The target is 5-hydroxyisourate hydrolase: MTQVVTISTHVLNTATGKPQKGVPVKLEVLTGNGSTWDQVSAESIETNSDGRIDSPFKHTLAVNENTATFRLRFETKDASVFYPYVEIVFVVQRTTGEDKQHLHIPLLLSPYAYSTYRGS

The starting antibody Fv, numbered sequentially along each chain: VH: EVQLVESGAEVKKPGSSVKVSCKASGDTFRLNGISWVRQAPGQGLEWMGGIFPILDETNYAQKFQGRVTITADESTSTAYMELSSLRSEDTAVYYCARRPLYDPERLGFAFYFDVWGQGTTVTVSS VL: QSALTQPASVSGSLGQSVTISCTGSSSYNLGSRSVSWYQQHPGKAPNLMIYDSTRASGVSNRFSGSKSGNTASLTISGLQAEDEADYYCSSGPLFSPWVFGGGTKLTVL

Backbone model:
């Protein structure tokens, strides 16, 4: 059984406590020998006025895939002097007996630090 | 100065529901969350659940799952806790407590409740 | 079994020091988690005193926090009458579940 993985995000400015609009975001998946990143989406999606993407990224795990390694890339040069971009790499494990799963991976952006967490 | 002001005391009958409010004055929610912690007479503190409104994250202690609903109104900086199917053992003081998401001194997540409401006494009796 | 265990009571004389412990159960790894401490006077709300080794704003330097292995400790030096209160430790992950210790009643003799 294949499994559709959806990935959402949220970019927040920790200094102001406000959403960060206009940040291009893309999702990539690690393929081949573990050294090649393929784009999951055709284009980057910009964060909206709530700092979110309007539709989550989607990737399908094949029947023989138990894990996938993803990379979210945020183009932060307009939101941050110090961080021209941020990349967050994470592993997704297939959820047994399910045909879909969802992960929320936000970026909390500060002038000289950033944080992420797995939300719901 | 941040303050959390809770709604007034309630006397309820078994089987009914109670909804307690918690208004943050001098603060907006932004990244901060609100948790609800209760204390029965002569007992310790018990975490019930919490909400981070801007993150759209709401979580409940397993003991209260299905009976508690926690919500927030960002426009009024007010959080709410509703506990249904009340029993006599739900007689307690219900505190709201602010949970900062981020600690700027540590440049990381905060793991403490820094501001507490005055508490709301809920008495459940027939 | 409670996830966090505190002694039910401790006592100390004016001007002395006391330490209140908070120990994670065998299934609760407190060593890898943050711990915060709260003071509660009778009829009042809890008040944040310490998180890990950091004092909350306005808290006297007589209060200090530490952790070794699976046990966190709150130490109060130079005991004063107003330190007589209940003290709770707490820990939790980013979202849930949060837990409190059972509380320790401090008596100042």

All structures and binding outcomes described here were computed, and none was measured in an experiment.

## Design 1: heavy position 54

The first swap was heavy Ile54→Phe in CDR-H2, where the isoleucine rested against target Leu12. Predicted binding improved, and this design became the reference. The phenylalanine kept Leu12 and also reached target Gly17 and Lys18, suggesting that the ring covered surface the isoleucine could not. Elsewhere, heavy Asp56 gained a salt bridge to target Arg52 and heavy Tyr102 a hydrogen bond to target Ser115, while heavy Leu31 left Gly17.

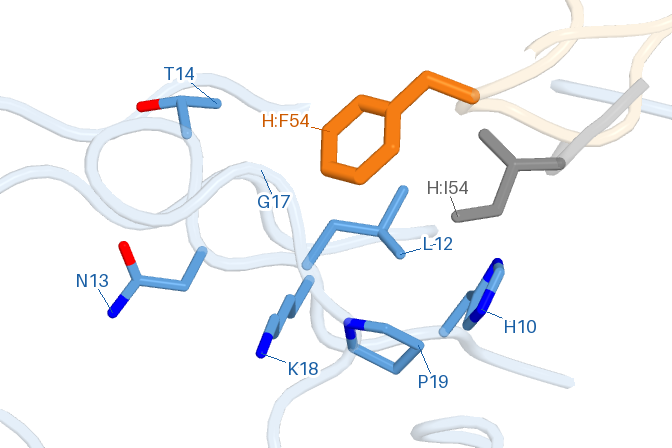
Heavy Ile54→Phe, with the old side chain gray, the new one orange, and target residues including Leu12, Gly17 and Lys18 blue. Each close-up shows one of several predicted models, with close polar atoms joined by dashes; the text counts only contacts that most of the models share.

## Design 2: heavy position 55

Heavy Leu55→Met changed the neighboring residue, which touched target Tyr117. The result was a predicted loss, so leucine stayed. Methionine still met Tyr117, and the contacts offered no clear explanation.

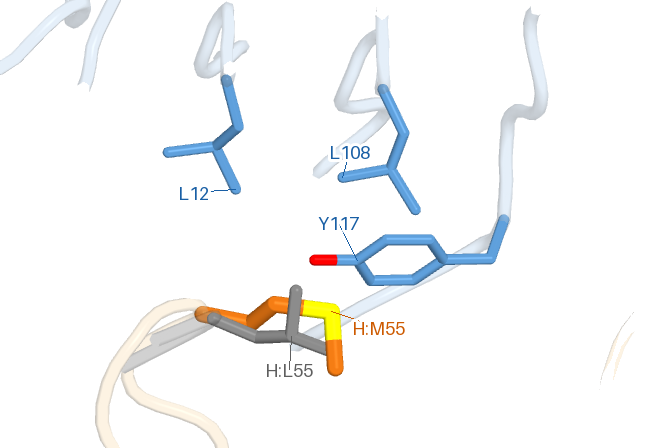
Heavy Leu55→Met beside target Leu12, Leu108 and Tyr117.

## Design 3: light position 95

In CDR-L3, light Phe95→Leu replaced a ring that lay against target Tyr117. The swap was predicted to boost binding and joined the reference. Leucine held Tyr117 and added target Gly119, perhaps because a smaller, branched side chain fitted this loop better.

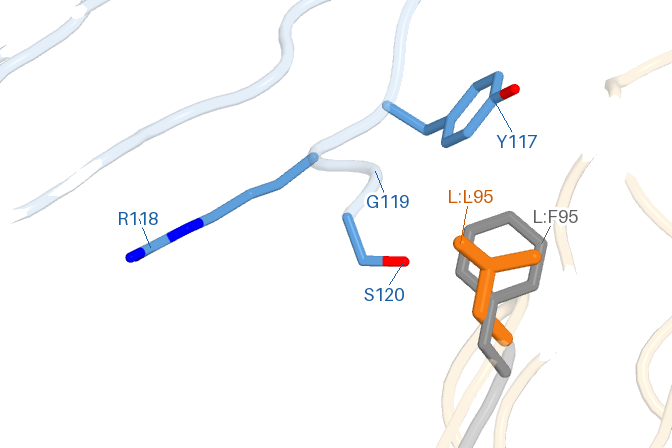
Light Phe95→Leu with target Tyr117, Arg118, Gly119 and Ser120.

## Design 4: heavy positions 107 and 111

Heavy Leu107→Gly and heavy Phe111→Leu altered two CDR-H3 residues without lasting target contact. Together they gave a predicted gain, and both were carried forward. Neither new residue engaged the target steadily, but heavy Tyr102 now also packed against target Ser115. The loop may have settled more comfortably, though neither swap could be credited alone.

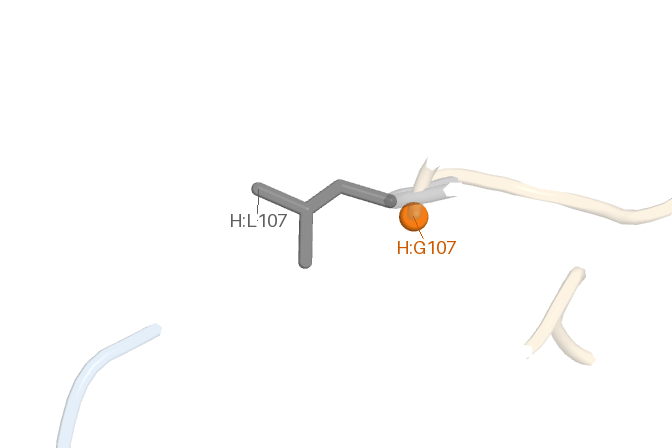
Heavy Leu107→Gly, with no target residue near enough to show.

## Design 5: heavy positions 55 and 102

Heavy Leu55→Arg was paired with heavy Tyr102→Lys. In the reference, the leucine touched target Leu108 and Tyr117, and the tyrosine leaned on and hydrogen-bonded to target Ser115. Predicted binding was greatly reduced, and the pair was dropped. The antibody could not be placed reliably, leaving its contacts unknown. Positive charge may have been unwelcome on this largely uncharged patch, but either swap could have been responsible.

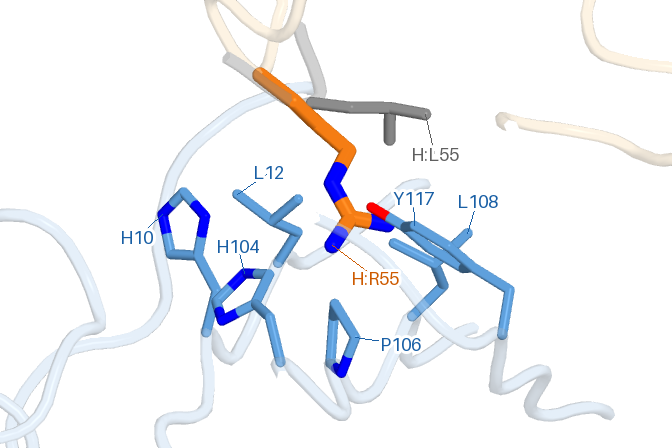
Heavy Leu55→Arg, superimposed on the earlier design's pose, near target Leu12, Leu108 and Tyr117.

## Design 6: heavy position 109 and light position 95

This design combined heavy Phe109→Lys in CDR-H3 with light Leu95→Ile. The phenylalanine had contacted target Leu108, Ser115 and Tyr117, and the leucine target Tyr117 and Gly119. By the model, it was far less likely to bind, and the reference stood. The antibody shifted, with lysine only grazing Ser115 and isoleucine keeping just Tyr117. Hydrogen bonds from heavy Asn59 to target Ser120 and heavy Tyr102 to Ser115 disappeared. Lost hydrophobic packing was a plausible cause, with each swap's share unresolved.

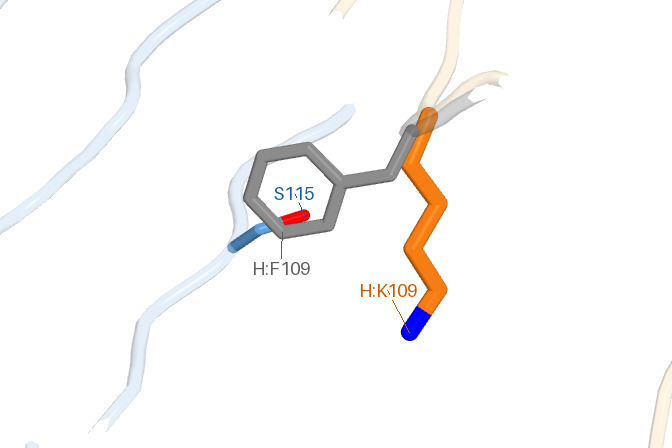
Heavy Phe109→Lys near target Ser115, with the old binder overlaid on the new pose.

## Design 7: heavy position 109

Heavy Phe109→Tyr added a hydroxyl to the ring lying against target Leu108, Ser115 and Tyr117. A large predicted loss followed, and the swap was discarded. Tyrosine kept Leu108 and hydrogen-bonded to Ser115 but lost Tyr117, while heavy Asn59 lost its bond to target Ser120. Accommodating the hydroxyl probably drew the ring away from better packing.

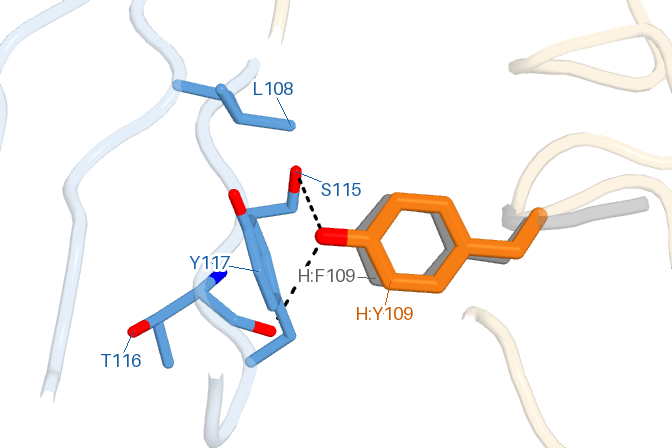
Heavy Phe109→Tyr among target Leu108, Ser115, Thr116 and Tyr117.

## Design 8: heavy position 109

Heavy Phe109→Ser removed the ring from those same target residues. This was predicted to diminish binding sharply, so phenylalanine remained. The pose moved, and serine retained only a hydrogen bond to target Ser115. As with tyrosine, a polar contact apparently could not repay the lost packing.

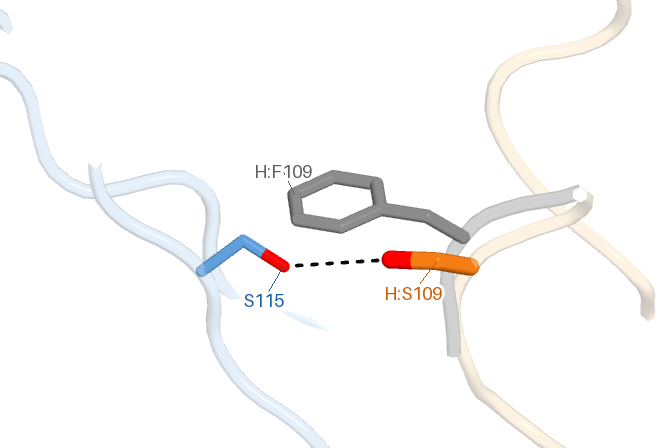
Heavy Phe109→Ser and target Ser115, with the old binder superimposed on the new pose.

## Design 9: light position 94

Light Leu94→Lys put a charge where leucine had rested on target Tyr117. Predicted binding fell steeply, and the reference was retained. Lysine still touched Tyr117 and hydrogen-bonded to the backbone of target Thr116, but heavy Asn59 and heavy Tyr102 lost their hydrogen bonds to the target. Those losses and the cost of partly burying a charge may have outweighed the new bond.

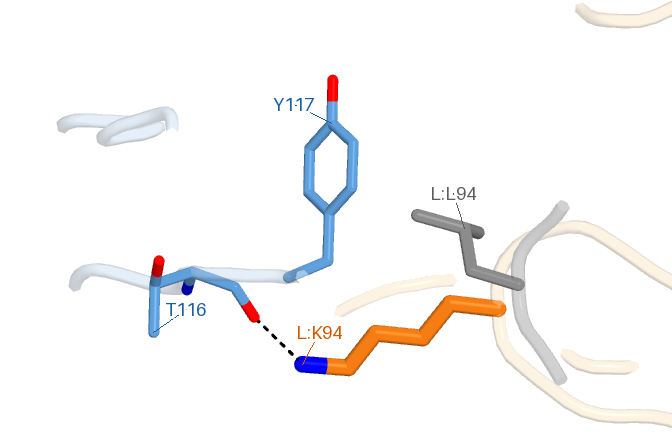
Light Leu94→Lys beside target Thr116 and Tyr117.

## Design 10: heavy position 57

Heavy Glu57→Asp shortened an acid that touched target Gly119 and hydrogen-bonded to both the backbone and side chain of target Ser120. The predicted loss was large, and glutamate stayed. Aspartate merely brushed Ser120. Since the charge was the same, reach was the likely problem.

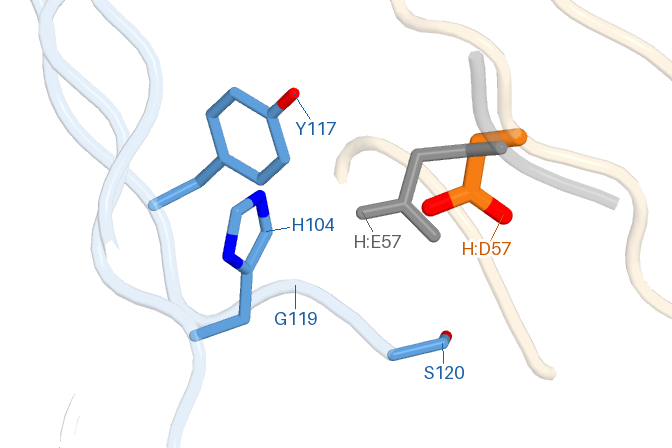
Heavy Glu57→Asp with target His104, Tyr117, Gly119 and Ser120.

## Design 11: heavy positions 56 and 102

Heavy Asp56→Phe replaced the salt-bridge partner of target Arg52, while heavy Tyr102→Glu replaced the ring bonded to target Ser115. The model made this design much less likely to bind, and neither swap was kept. Phenylalanine lay against target His10 instead, and glutamate found no steady partner. Both lost polar interactions may have mattered, but their effects could not be separated.

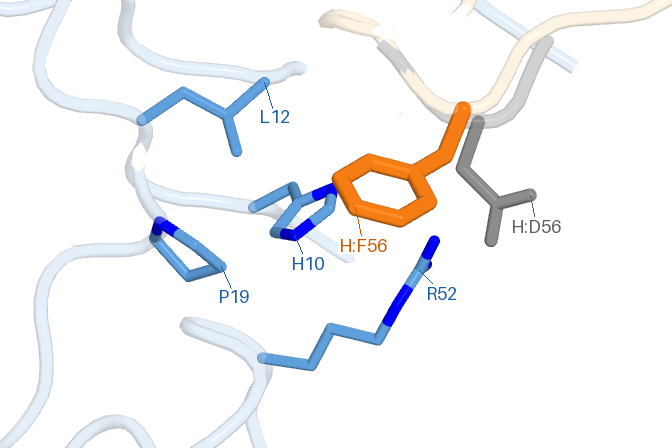
Heavy Asp56→Phe near target His10, Leu12, Pro19 and Arg52.

## Design 12: light position 94

Light Leu94→Phe enlarged a side chain in contact with target Tyr117. Predicted binding was essentially unchanged, and the reference kept leucine. Phenylalanine also met Tyr117 without gaining another partner, suggesting room for a ring but little benefit from one.

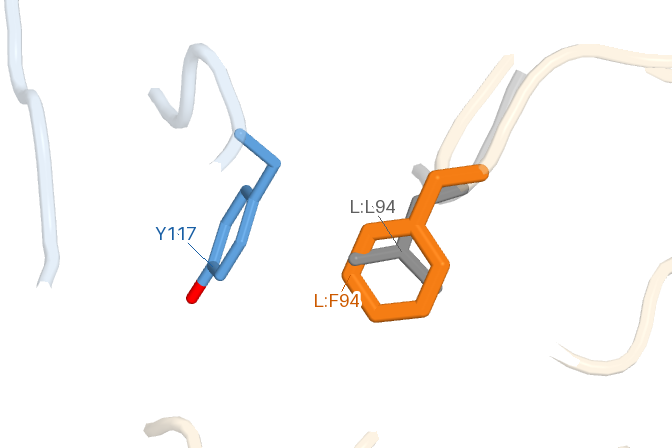
Light Leu94→Phe next to target Tyr117.

## Design 13: heavy position 55

Heavy Leu55→Met returned in the updated reference, where leucine touched both target Leu108 and Tyr117. Predicted binding was strongly reduced, and the swap was again dropped. Methionine kept both partners and added target Leu12, but heavy Asn59 lost its bond to target Ser120 and heavy Tyr102 its packing against target Ser115. In both settings, the more flexible methionine may have been costlier to hold in place.

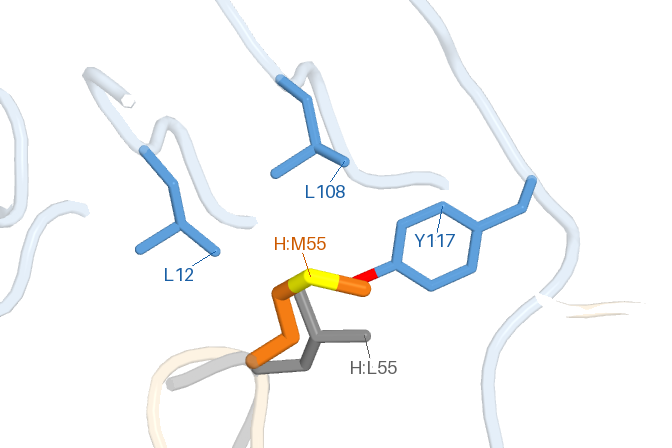
Heavy Leu55→Met among target Leu12, Leu108 and Tyr117.

## Design 14: light position 95

Light Leu95→Phe restored the starting residue where leucine contacted target Tyr117 and Gly119. The reversal brought a large predicted loss and was not adopted. The ring touched only Tyr117, supporting the inference from design 3 that the fit against Gly119 mattered.

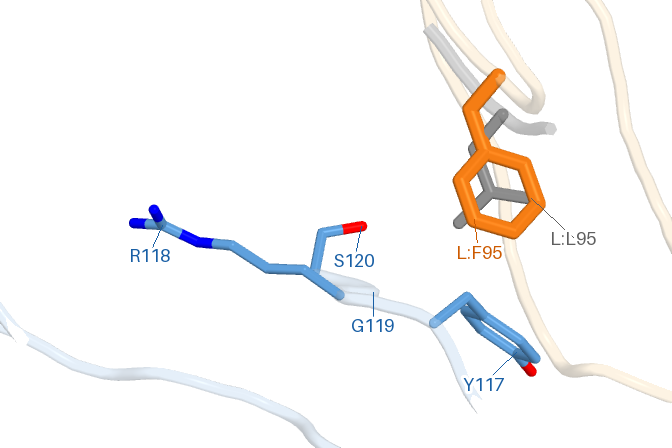
Light Leu95→Phe alongside target Tyr117 through Ser120.

## Design 15: light position 94

Light Leu94→Ile moved the branch point of a side chain lying on target Tyr117. Predicted binding was reduced, so leucine stayed. Isoleucine kept the same partner, so the contacts did not explain the loss, although branching nearer the backbone may have suited the loop less well.

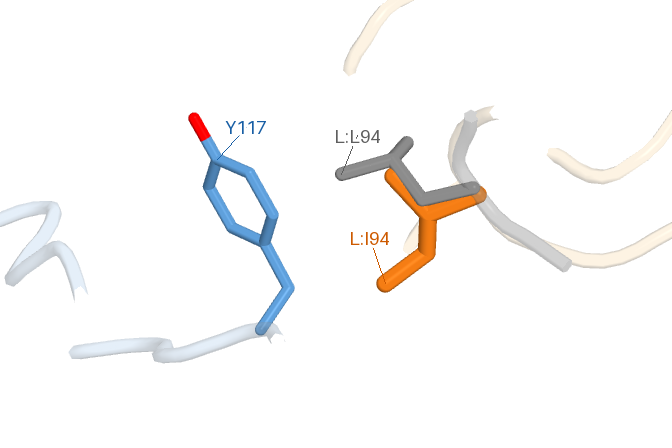
Light Leu94→Ile with target Tyr117.

## Design 16: light position 94

Light Leu94→Glu substituted an acid for the leucine against target Tyr117. It was predicted to diminish binding greatly and was set aside. Glutamate still reached Tyr117, but heavy Tyr102 and heavy Phe109 both lost contact with target Ser115. Together with lysine, this suggested that the site tolerated neither charge.

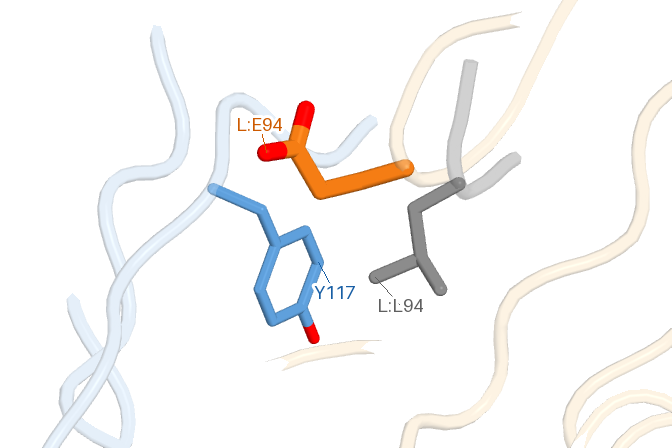
Light Leu94→Glu beside target Tyr117.

## The final design and what the predictions favor

Design 4 was the best overall, carrying heavy Ile54→Phe, heavy Leu107→Gly, heavy Phe111→Leu and light Phe95→Leu. Its predicted binding was greatly improved over the start, and its interface was modelled with confidence.

Final sequence: VH: EVQLVESGAEVKKPGSSVKVSCKASGDTFRLNGISWVRQAPGQGLEWMGGIFPFLDETNYAQKFQGRVTITADESTSTAYMELSSLRSEDTAVYYCARRPLYDPERGGFALYFDVWGQGTTVTVSS VL: QSALTQPASVSGSLGQSVTISCTGSSSYNLGSRSVSWYQQHPGKAPNLMIYDSTRASGVSNRFSGSKSGNTASLTISGLQAEDEADYYCSSGPLLSPWVFGGGTKLTVL

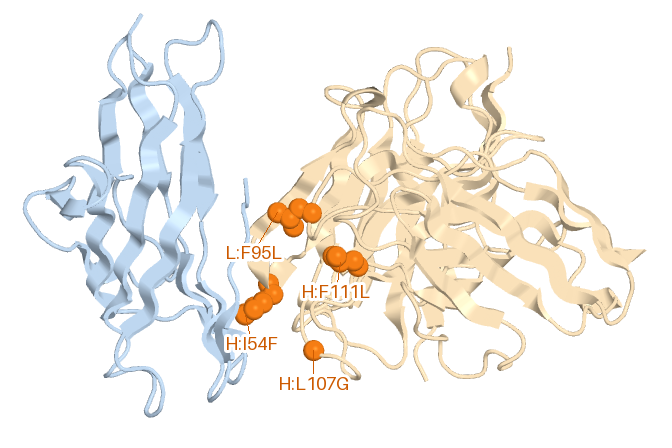
The whole final complex, with the target pale blue, the binder pale orange, and side chains that differ from the start as orange spheres.

The predictions favored closely fitted hydrophobic side chains around target Leu108 and Tyr117: phenylalanine at heavy 109, leucine at heavy 55 and light 95, and leucine or phenylalanine at light 94. Heavy Leu101 also touched Leu108 but was never varied. Phenylalanine at heavy 54 extended the interface across target Leu12, Thr14, Gly17 and Lys18, and smaller residues at heavy 107 and 111 were favored as a pair.

Among the polar contacts, heavy 57 appeared to need glutamate's length to reach target Ser120, which heavy Asn59 also bonded. Heavy Asp56 at target Arg52 and heavy Tyr102 at target Ser115 looked worth preserving, though neither was changed alone. The predictions disfavored charge at light 94, polar groups at heavy 109, methionine at heavy 55 and phenylalanine at light 95. Even conservative swaps were often costly in the model, and a new hydrogen bond did not make up for disturbed packing.